Biochemist: The target is the HTH-type transcriptional repressor BluR: MSGGERPRKSEQAFRTIGEVAEELGVAPHVLRFWETRFPQLRPLKRSGGRRYYRPEDVQLLREIRTLLYEEGFTIEGAKKHLKERRALARTEAAPAPDAASPHRQALLEEARRLRGLAAELRALLAAH

The starting binder is an antibody Fv: VH: EVTLKESGPALVKPTQTLTLTCTFSGFSMATDPTGVGWIRQPPGKALEWLANIFSSDSKRYNPSLKNRLTISKDTSKNQVVLTMTNMDPVDTATYYCARYDNLKFDVWGQGTMVTVSS VL: DIQMTQSPSSLSASVGDRVTITCLASEDIEGVLAWYQQKPGKAPKLLIYAADYLESGVPSRFSGSGSGTDYTLTISSLQPEDFATYYCQQSYSYPLTFGGGTKVEIK

Backbone model:
């Protein structure tokens, strides 16, 4: 058996706009509209105008769908929410060699929880 | 086929609480990522958004009416309920429920006329 | 609150005419706008969403355009069944707001 096979090979593959549209149950033009509204999306465009999404873009598109369809965010509110989440993720994704402290981990988790609540409150205010 | 239908009293006295029920079919708020909203229209006037409820139970209210409105859902019955307190003759309108999907009201109920008078 | 201003408030036109209805938002709504048609005594019907995308089953004579604060609905060749009031509505920010409507009368 090849030791090089990956059980999640399809999750690491670039996806066409048609593939993502089918997965999310939205029309391709909706994805193109989101690209113009959410600057964090960075699709690859090739000769002939075809769009490809990186795995991280596909995950962001799933999140946008949840915010807009399930959580009732406006475009403005979702943009603010994702900006806040990206800033928090950058803080948590920058581990130092000494970041293993249990007390620091607990504090980081609490900070993430509080930021999530703040983002929800800003979304509610954006609703007005 | 997606359908929605409003039900409730046609006549309400001033100061009473209005309760409207939206019964829908062709989609489920238990399984589908979607919302249902309420919109009213006074006779001969423009549409006014009142409230939305989403599959996550997230709720959004028109702030001009926030203290008077309560929206809830019963996903097992495919129903959304709006209550509006302290009714006044200026609240006389046709009340619609509509599915809110992808930032638009894509399917509307037929509407129910509510008259507020003594 | 984002105010939506429609113009004209009413118009009369003949069958076959090109009709243009304008919707002006008080601030940039980034194309998050829908158009609805409402016939007398009936519920509104979605025509266009995301400013320029035609809802399934809507005749191709209807089109939308615009960006920023300025949006238009165009009927390229008015038909007798297009007698109705038309509303724009923004979903960029809460509260969701509708324009005042444009009544289209056919002679």
């Amino acid at each position: 058996m090849s030791g090089g096979e990956r059980p999640r090979k399809s999750e690491q593959a670039f996806r066409t706009i048609g593939e993502v549209a089918e997965e999310l149950g939205v029309a391709p033009h909706v994805l193109r509209f989101w690209e113009t509204r959410f600057p964090q999306l960075r699709p690859l465009k090739r000769s002939g105008g075809r769009r490809y999404y990186r795995p991280e873009d596909v995950q962001l598109l799933r999140e946008i769908r949840t915010l807009l369809y399930e959580e009732g965010f406006t475009i403005e509110g979702a943009k603010k929410h994702l900006k806040e989440r990206r800033a928090l993720a950058r803080t948590e994704a920058a581990p130092a060699p000494d970041a293993a402290s249990p007390h620091r981990q607990a504090l980081l988790e609490e900070a993430r929880r509080l930021r999530g609540l703040a983002a929800e409150l800003r979304a509610l205010l954006a609703a007005h | 086929e997606v359908t929605l239908k409003e039900s409730g009293p046609a006549l309400v006295k001033p100061t009473q609480t209005l309760t409207l029920t939206c019964t829908f079919s062709g989609f489920s708020m238990a399984t589908d990522p979607t919302g249902v909203g309420w919109i009213r229209q006074p006779p001969g006037k423009a549409l006014e958004w009142l409230a939305n409820i989403f599959s996550s139970d997230s709720k959004r209210y028109n702030p001009s009416l926030k203290n008077r409105l309560t929206i809830s859902k019963d996903t097992s019955k495919n129903q959304v309920v709006l209550t509006m307190t302290n009714m006044d003759p200026v609240d006389t309108a046709t009340y619609y429920c509509a599915r809110y999907d992808n930032l638009k009201f894509d399917v509307w109920g037929q509407g129910t006329m509510v008259t507020v008078s003594s | 609150d984002i105010q939506m201003t429609q113009s004209p408030s009413s118009l009369s036109a003949s069958v076959g005419d090109r009709v243009t209805i304008t919707c002006l938002a008080s601030e940039d709504i980034e194309g998050v706008l829908a158009w609805y048609q409402q016939k007398p005594g009936k519920a509104p019907k979605l025509l266009i969403y995301a400013a320029d995308y035609l809802e399934s089953g809507v005749p191709s004579r209807f089109s939308g355009s615009g960006s920023g604060t300025d949006y238009t609905l165009t009927i390229s060749s008015l038909q007798p069944e297009d007698f109705a009031t038309y509303y724009c509505q923004q979903s960029y920010s809460y509260p969701l707001t509708f324009g005042g409507g444009t009544k289209v009368e056919i002679k």

Where do they meet?

Structural biologist: Mainly on a helix-loop-helix stretch of BluR from Arg65 to Lys79, and a helical patch bearing His29, Val30, Phe33 and Arg37. Target residues go unprefixed, while H: and L: mark the antibody's heavy and light chains, each numbered sequentially. Every structure and effect on binding here comes from computation, not experiment.

Biochemist: Call the best design so far the template. In the first round, does L:tyrosine 53 to arginine strengthen or weaken the complex?

Structural biologist: Neither, by prediction, so the template stays. L:Tyr53 lies against His29 and hydrogen-bonds to it. Arginine keeps the packing, loses the bond and brings its positive charge near Arg32, which suggests a tolerant position.

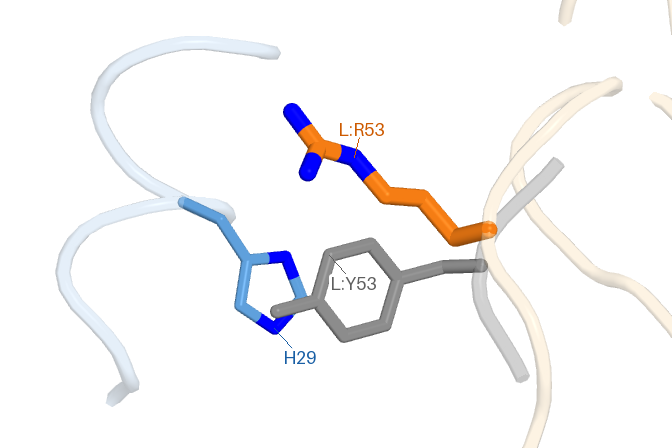
L:tyrosine 53 to arginine beside His29, with the old side chain gray, the new one orange and target residues blue. The close-ups each come from a single predicted structure, whose polar contacts are dashed; only those that persist from model to model count as bonds in the text.

Biochemist: Does L:tyrosine 94 to phenylalanine leave affinity intact?

Structural biologist: No, predicted affinity drops sharply. In CDR-L3, L:Tyr94 hydrogen-bonds to the Gly72 backbone and rests against Gly72, Thr74 and Ala127. Removing its hydroxyl may matter here, but the variant cannot be placed reliably, so the cause is uncertain.

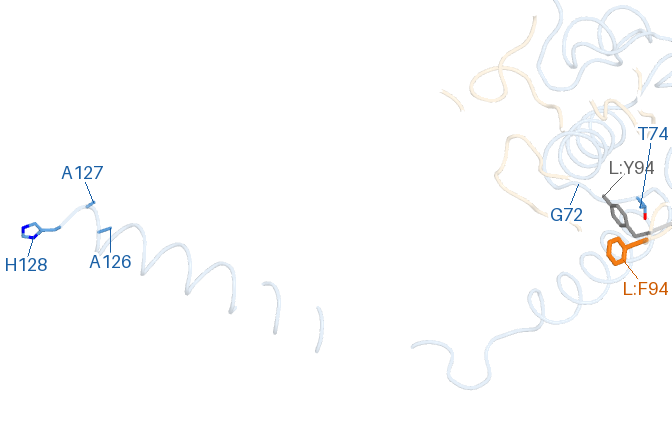
L:tyrosine 94 to phenylalanine, with Gly72, Thr74 and Ala127.

Biochemist: Would a variant with H:serine 56 to glutamate outcompete the template?

Structural biologist: No, it is expected to lose. H:Ser56 in CDR-H2 hydrogen-bonds to Glu71 and the Glu70 backbone. Glutamate touches both residues without those bonds, and its negative charge probably repels Glu70.

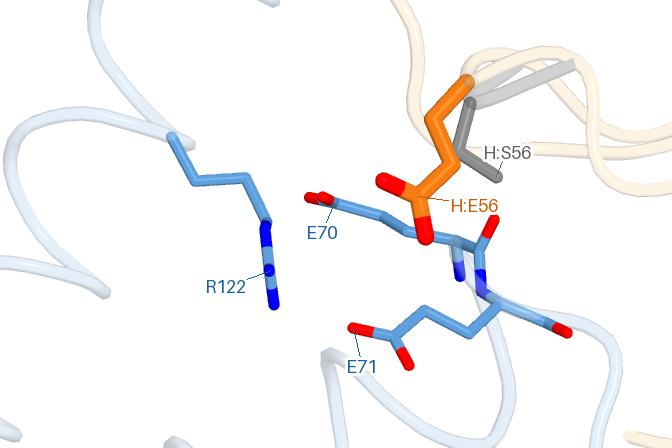
H:serine 56 to glutamate near Glu70 and Glu71, with the old binder overlaid on the new pose.

Biochemist: If we make H:serine 55 to proline, H:serine 58 to phenylalanine and L:tyrosine 53 to leucine, do we lose affinity?

Structural biologist: Yes, computed affinity falls steeply. The new side chains cannot reproduce the hydrogen bonds from H:Ser58 to the Glu71 backbone and from L:Tyr53 to His29. H:Ser55 only grazes Glu70, though proline might distort its loop. With no dependable structure, I cannot single out a mutation.

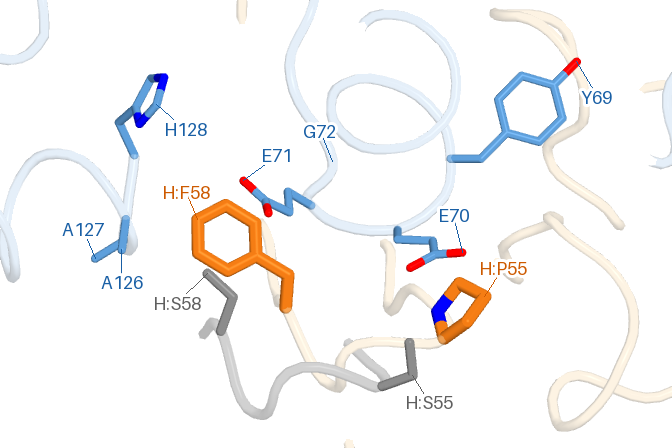
H:serine 58 to phenylalanine and H:serine 55 to proline, with Tyr69 through Gly72.

Biochemist: With H:serine 55 to glutamine and L:tyrosine 53 to histidine, does the binder become less sticky?

Structural biologist: No, it is predicted to be stickier, and this becomes the template. H:Gln55 still only grazes Glu70, while L:His53 sits against His29 without tyrosine's hydrogen bond. These contacts don't explain the gain.

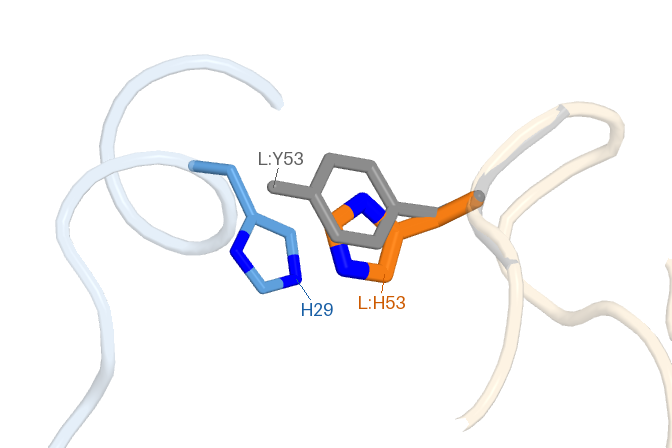
L:tyrosine 53 to histidine beside His29, with the old binder overlaid on the new pose.

Biochemist: Do L:tyrosine 92 to arginine and L:serine 93 to glycine strengthen or weaken the complex?

Structural biologist: They greatly weaken the modelled complex. L:Arg92 gains a salt bridge to Glu76 but gives up packing against Ile75 and backbone hydrogen bonds to Thr74 and Glu76. L:Gly93 loses serine's bond to Glu76. Elsewhere, H:Pro33 gains contact with Tyr69, while light-chain packing against Phe33 and Arg37 diminishes. One charge pair apparently cannot replace a well-seated loop.

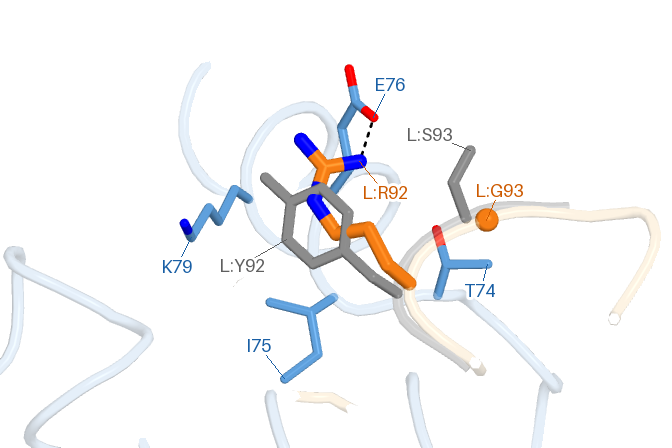
L:tyrosine 92 to arginine and L:serine 93 to glycine, with Thr74, Ile75 and Glu76.

Biochemist: Does L:glycine 31 to leucine leave affinity intact?

Structural biologist: Yes, predicted affinity holds, and the template keeps glycine. L:Gly31 in CDR-L1 hardly reaches Phe33 or Arg37. Leucine does settle against Phe33, to no evident benefit.

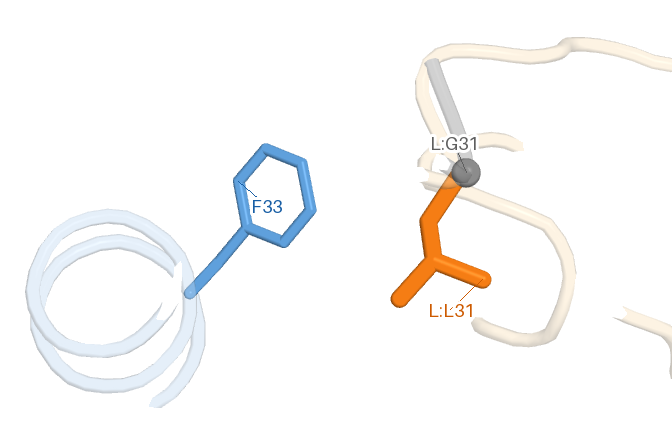
L:glycine 31 to leucine beside Phe33, with the old binder overlaid on the new pose.

Biochemist: Would H:arginine 60 to lysine with L:tyrosine 92 to arginine outcompete the template?

Structural biologist: No, the prediction has it losing. H:Arg60 hydrogen-bonds to the backbones of Glu71 and Gly72, which the shorter lysine scarcely reaches. L:Arg92 again trades Ile75 packing and a backbone bond to Glu76 for a salt bridge. Either mutation could be responsible.

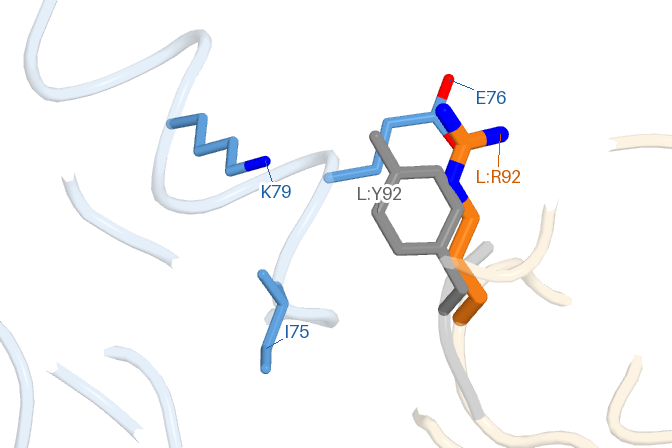
L:tyrosine 92 to arginine, with Ile75, Glu76 and Lys79.

Biochemist: If the next round makes H:proline 33 to arginine, H:asparagine 102 to aspartate and L:histidine 53 to tyrosine, do we lose affinity?

Structural biologist: No, computed affinity is kept, and so is the template. H:Arg33 in CDR-H1 forms a salt bridge with Glu70 but approaches Arg65, so attraction and repulsion may cancel. H:Asp102 preserves asparagine's contacts with Val30 and Tyr69, and L:Tyr53 still lies against His29.

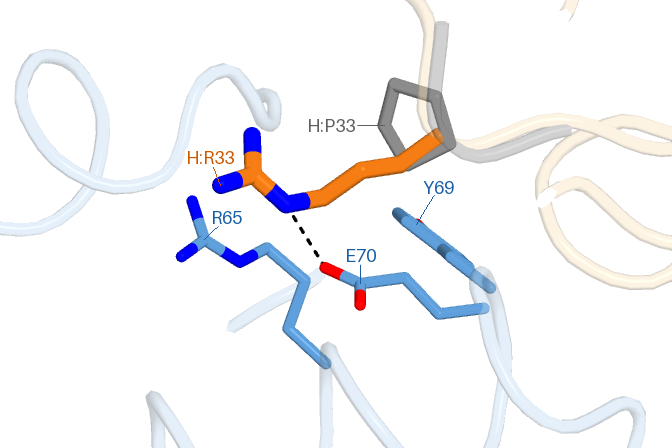
H:proline 33 to arginine, with Arg65, Tyr69 and Glu70.

Biochemist: With H:threonine 34 to leucine, L:glutamate 30 to arginine and L:tyrosine 94 to threonine, is the binder less sticky?

Structural biologist: Yes, less sticky in the model. The charge reversal at L:30 replaces a salt bridge to Lys79 with likely repulsion, and L:Thr94 loses tyrosine's packing and its bond to Gly72. New backbone hydrogen bonds, from H:Leu34 to Tyr69 and L:Tyr92 to Ile75, apparently don't compensate.

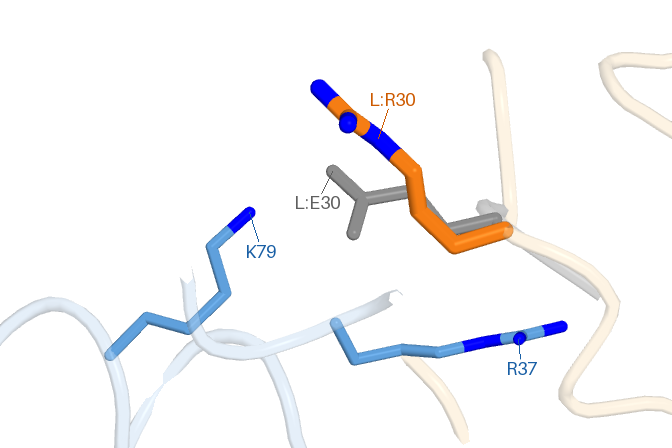
L:glutamate 30 to arginine, with Arg37 and Lys79.

Biochemist: Does L:alanine 50 to phenylalanine strengthen or weaken the complex?

Structural biologist: It strengthens the predicted complex and joins the template. L:Ala50 in CDR-L2 reaches only Phe33, whereas the ring spans His29, Val30 and Phe33. This lone mutation earns the credit, probably by burying more of that largely nonpolar helical face.

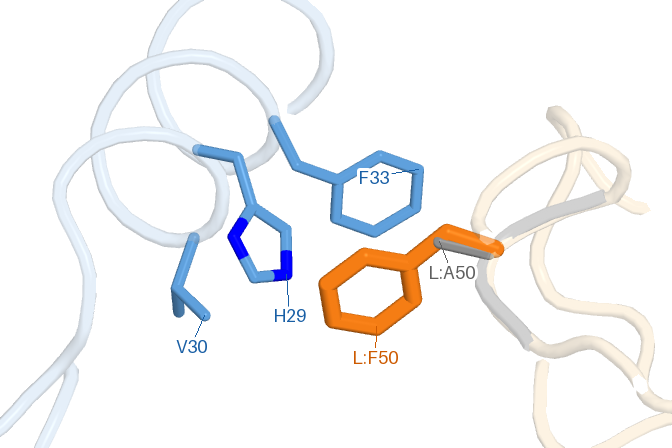
L:alanine 50 to phenylalanine, with His29, Val30 and Phe33.

Biochemist: Do L:glutamate 30 to isoleucine and L:leucine 96 to tyrosine leave affinity intact?

Structural biologist: No, modelled affinity drops. L:Ile30 keeps the backbone bond and packing with Arg37 but cannot pair with Lys79, and L:Glu27 now sits near the like-charged Glu76. Either residue at L:96 merely brushes Thr74, so I suspect electrostatics, although neither mutation is tested alone.

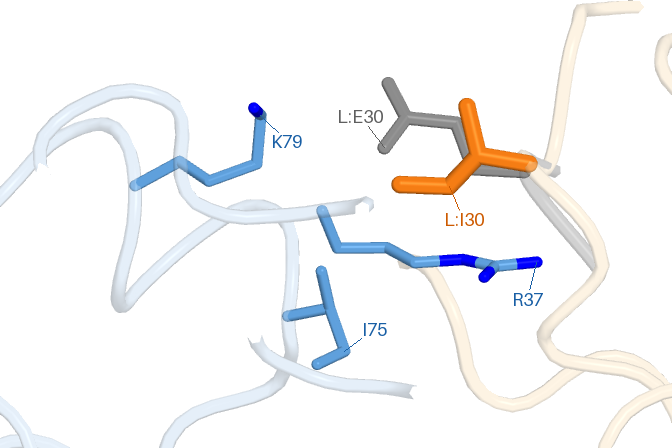
L:glutamate 30 to isoleucine, with Arg37, Ile75 and Lys79.

Biochemist: Would H:arginine 60 to leucine with L:tyrosine 49 to glutamine outcompete the template?

Structural biologist: No, it is expected to lose by a wide margin. Leucine's side chain cannot donate hydrogen bonds to the Glu71 and Gly72 backbones, and H:Ser56 loses its packing against Glu71. In the framework, L:Gln49 still bonds to His29 but lacks the ring's packing. Both sites may contribute.

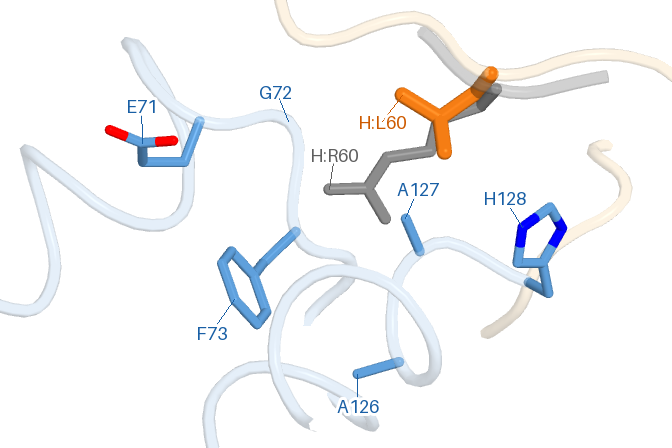
H:arginine 60 to leucine, with Glu71, Gly72 and Ala127.

Biochemist: If we make H:glutamine 55 to tyrosine, H:asparagine 102 to proline and L:tyrosine 94 to threonine, do we lose affinity?

Structural biologist: No, we gain predicted affinity, and all three enter the template. H:Tyr55 lies against Glu70, which glutamine only grazes. H:Pro102 in CDR-H3 stays against Tyr69, exchanging a hydrogen bond there and contact with Val30 for packing against Leu68. H:Thr34 gains a backbone bond to Tyr69 and H:Ser58 a bond to Glu71, while L:94 and H:Arg60 both lose theirs to Gly72. A better heavy-chain fit may outweigh those losses, but the credit cannot be divided.

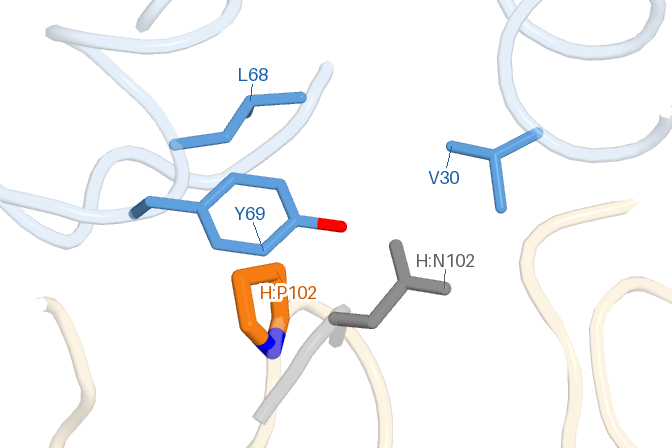
H:asparagine 102 to proline, with Val30, Leu68 and Tyr69.

Biochemist: With L:tyrosine 92 to phenylalanine, does the binder become less sticky?

Structural biologist: No, it is predicted to be about equally sticky, so tyrosine stays. Phenylalanine preserves the packing against Ile75 and Glu76 and the backbone bonds to Thr74 and Glu76, suggesting the hydroxyl is dispensable.

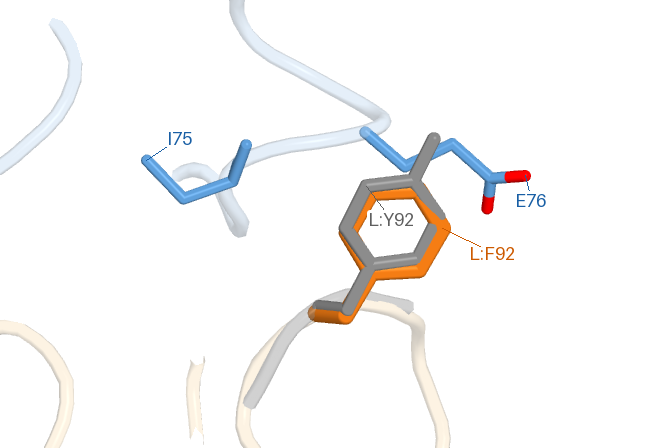
L:tyrosine 92 to phenylalanine, with Ile75 and Glu76.

Biochemist: Which design comes out best overall?

Structural biologist: The template from round fourteen: VH: EVTLKESGPALVKPTQTLTLTCTFSGFSMATDPTGVGWIRQPPGKALEWLANIFYSDSKRYNPSLKNRLTISKDTSKNQVVLTMTNMDPVDTATYYCARYDPLKFDVWGQGTMVTVSS VL: DIQMTQSPSSLSASVGDRVTITCLASEDIEGVLAWYQQKPGKAPKLLIYFADHLESGVPSRFSGSGSGTDYTLTISSLQPEDFATYYCQQSYSTPLTFGGGTKVEIK

It differs from the start by H:Tyr55, H:Pro102, L:Phe50, L:His53 and L:Thr94. It is predicted to bind far better, with a confidently modelled interface.

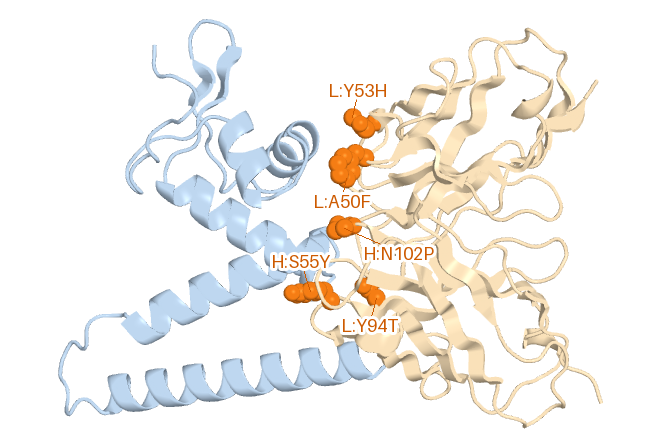
The final complex, with BluR pale blue, the binder pale orange and side chains that differ from the start as orange spheres.

Biochemist: So what does this target want from a binder?

Structural biologist: The predictions favor aromatic rings against its helices: phenylalanine at L:50 across His29, Val30 and Phe33, L:Tyr49 beside His29, and tyrosine or phenylalanine at L:92 over Ile75. Around Glu70 and Glu71 they favor hydrogen-bond donors, namely H:Ser56, H:Ser58 and H:Arg60, and near Arg37 and Lys79, glutamate at L:30. H:Tyr55 and H:Pro102 add packing from Leu68 to Glu70, while L:53 tolerates several side chains.

They disfavor glutamate at H:56 and phenylalanine at L:94, although the best design manages with threonine there. On the weaker evidence of combined mutations, they also argue against arginine at L:92 and against replacing H:Arg60 or L:Glu30.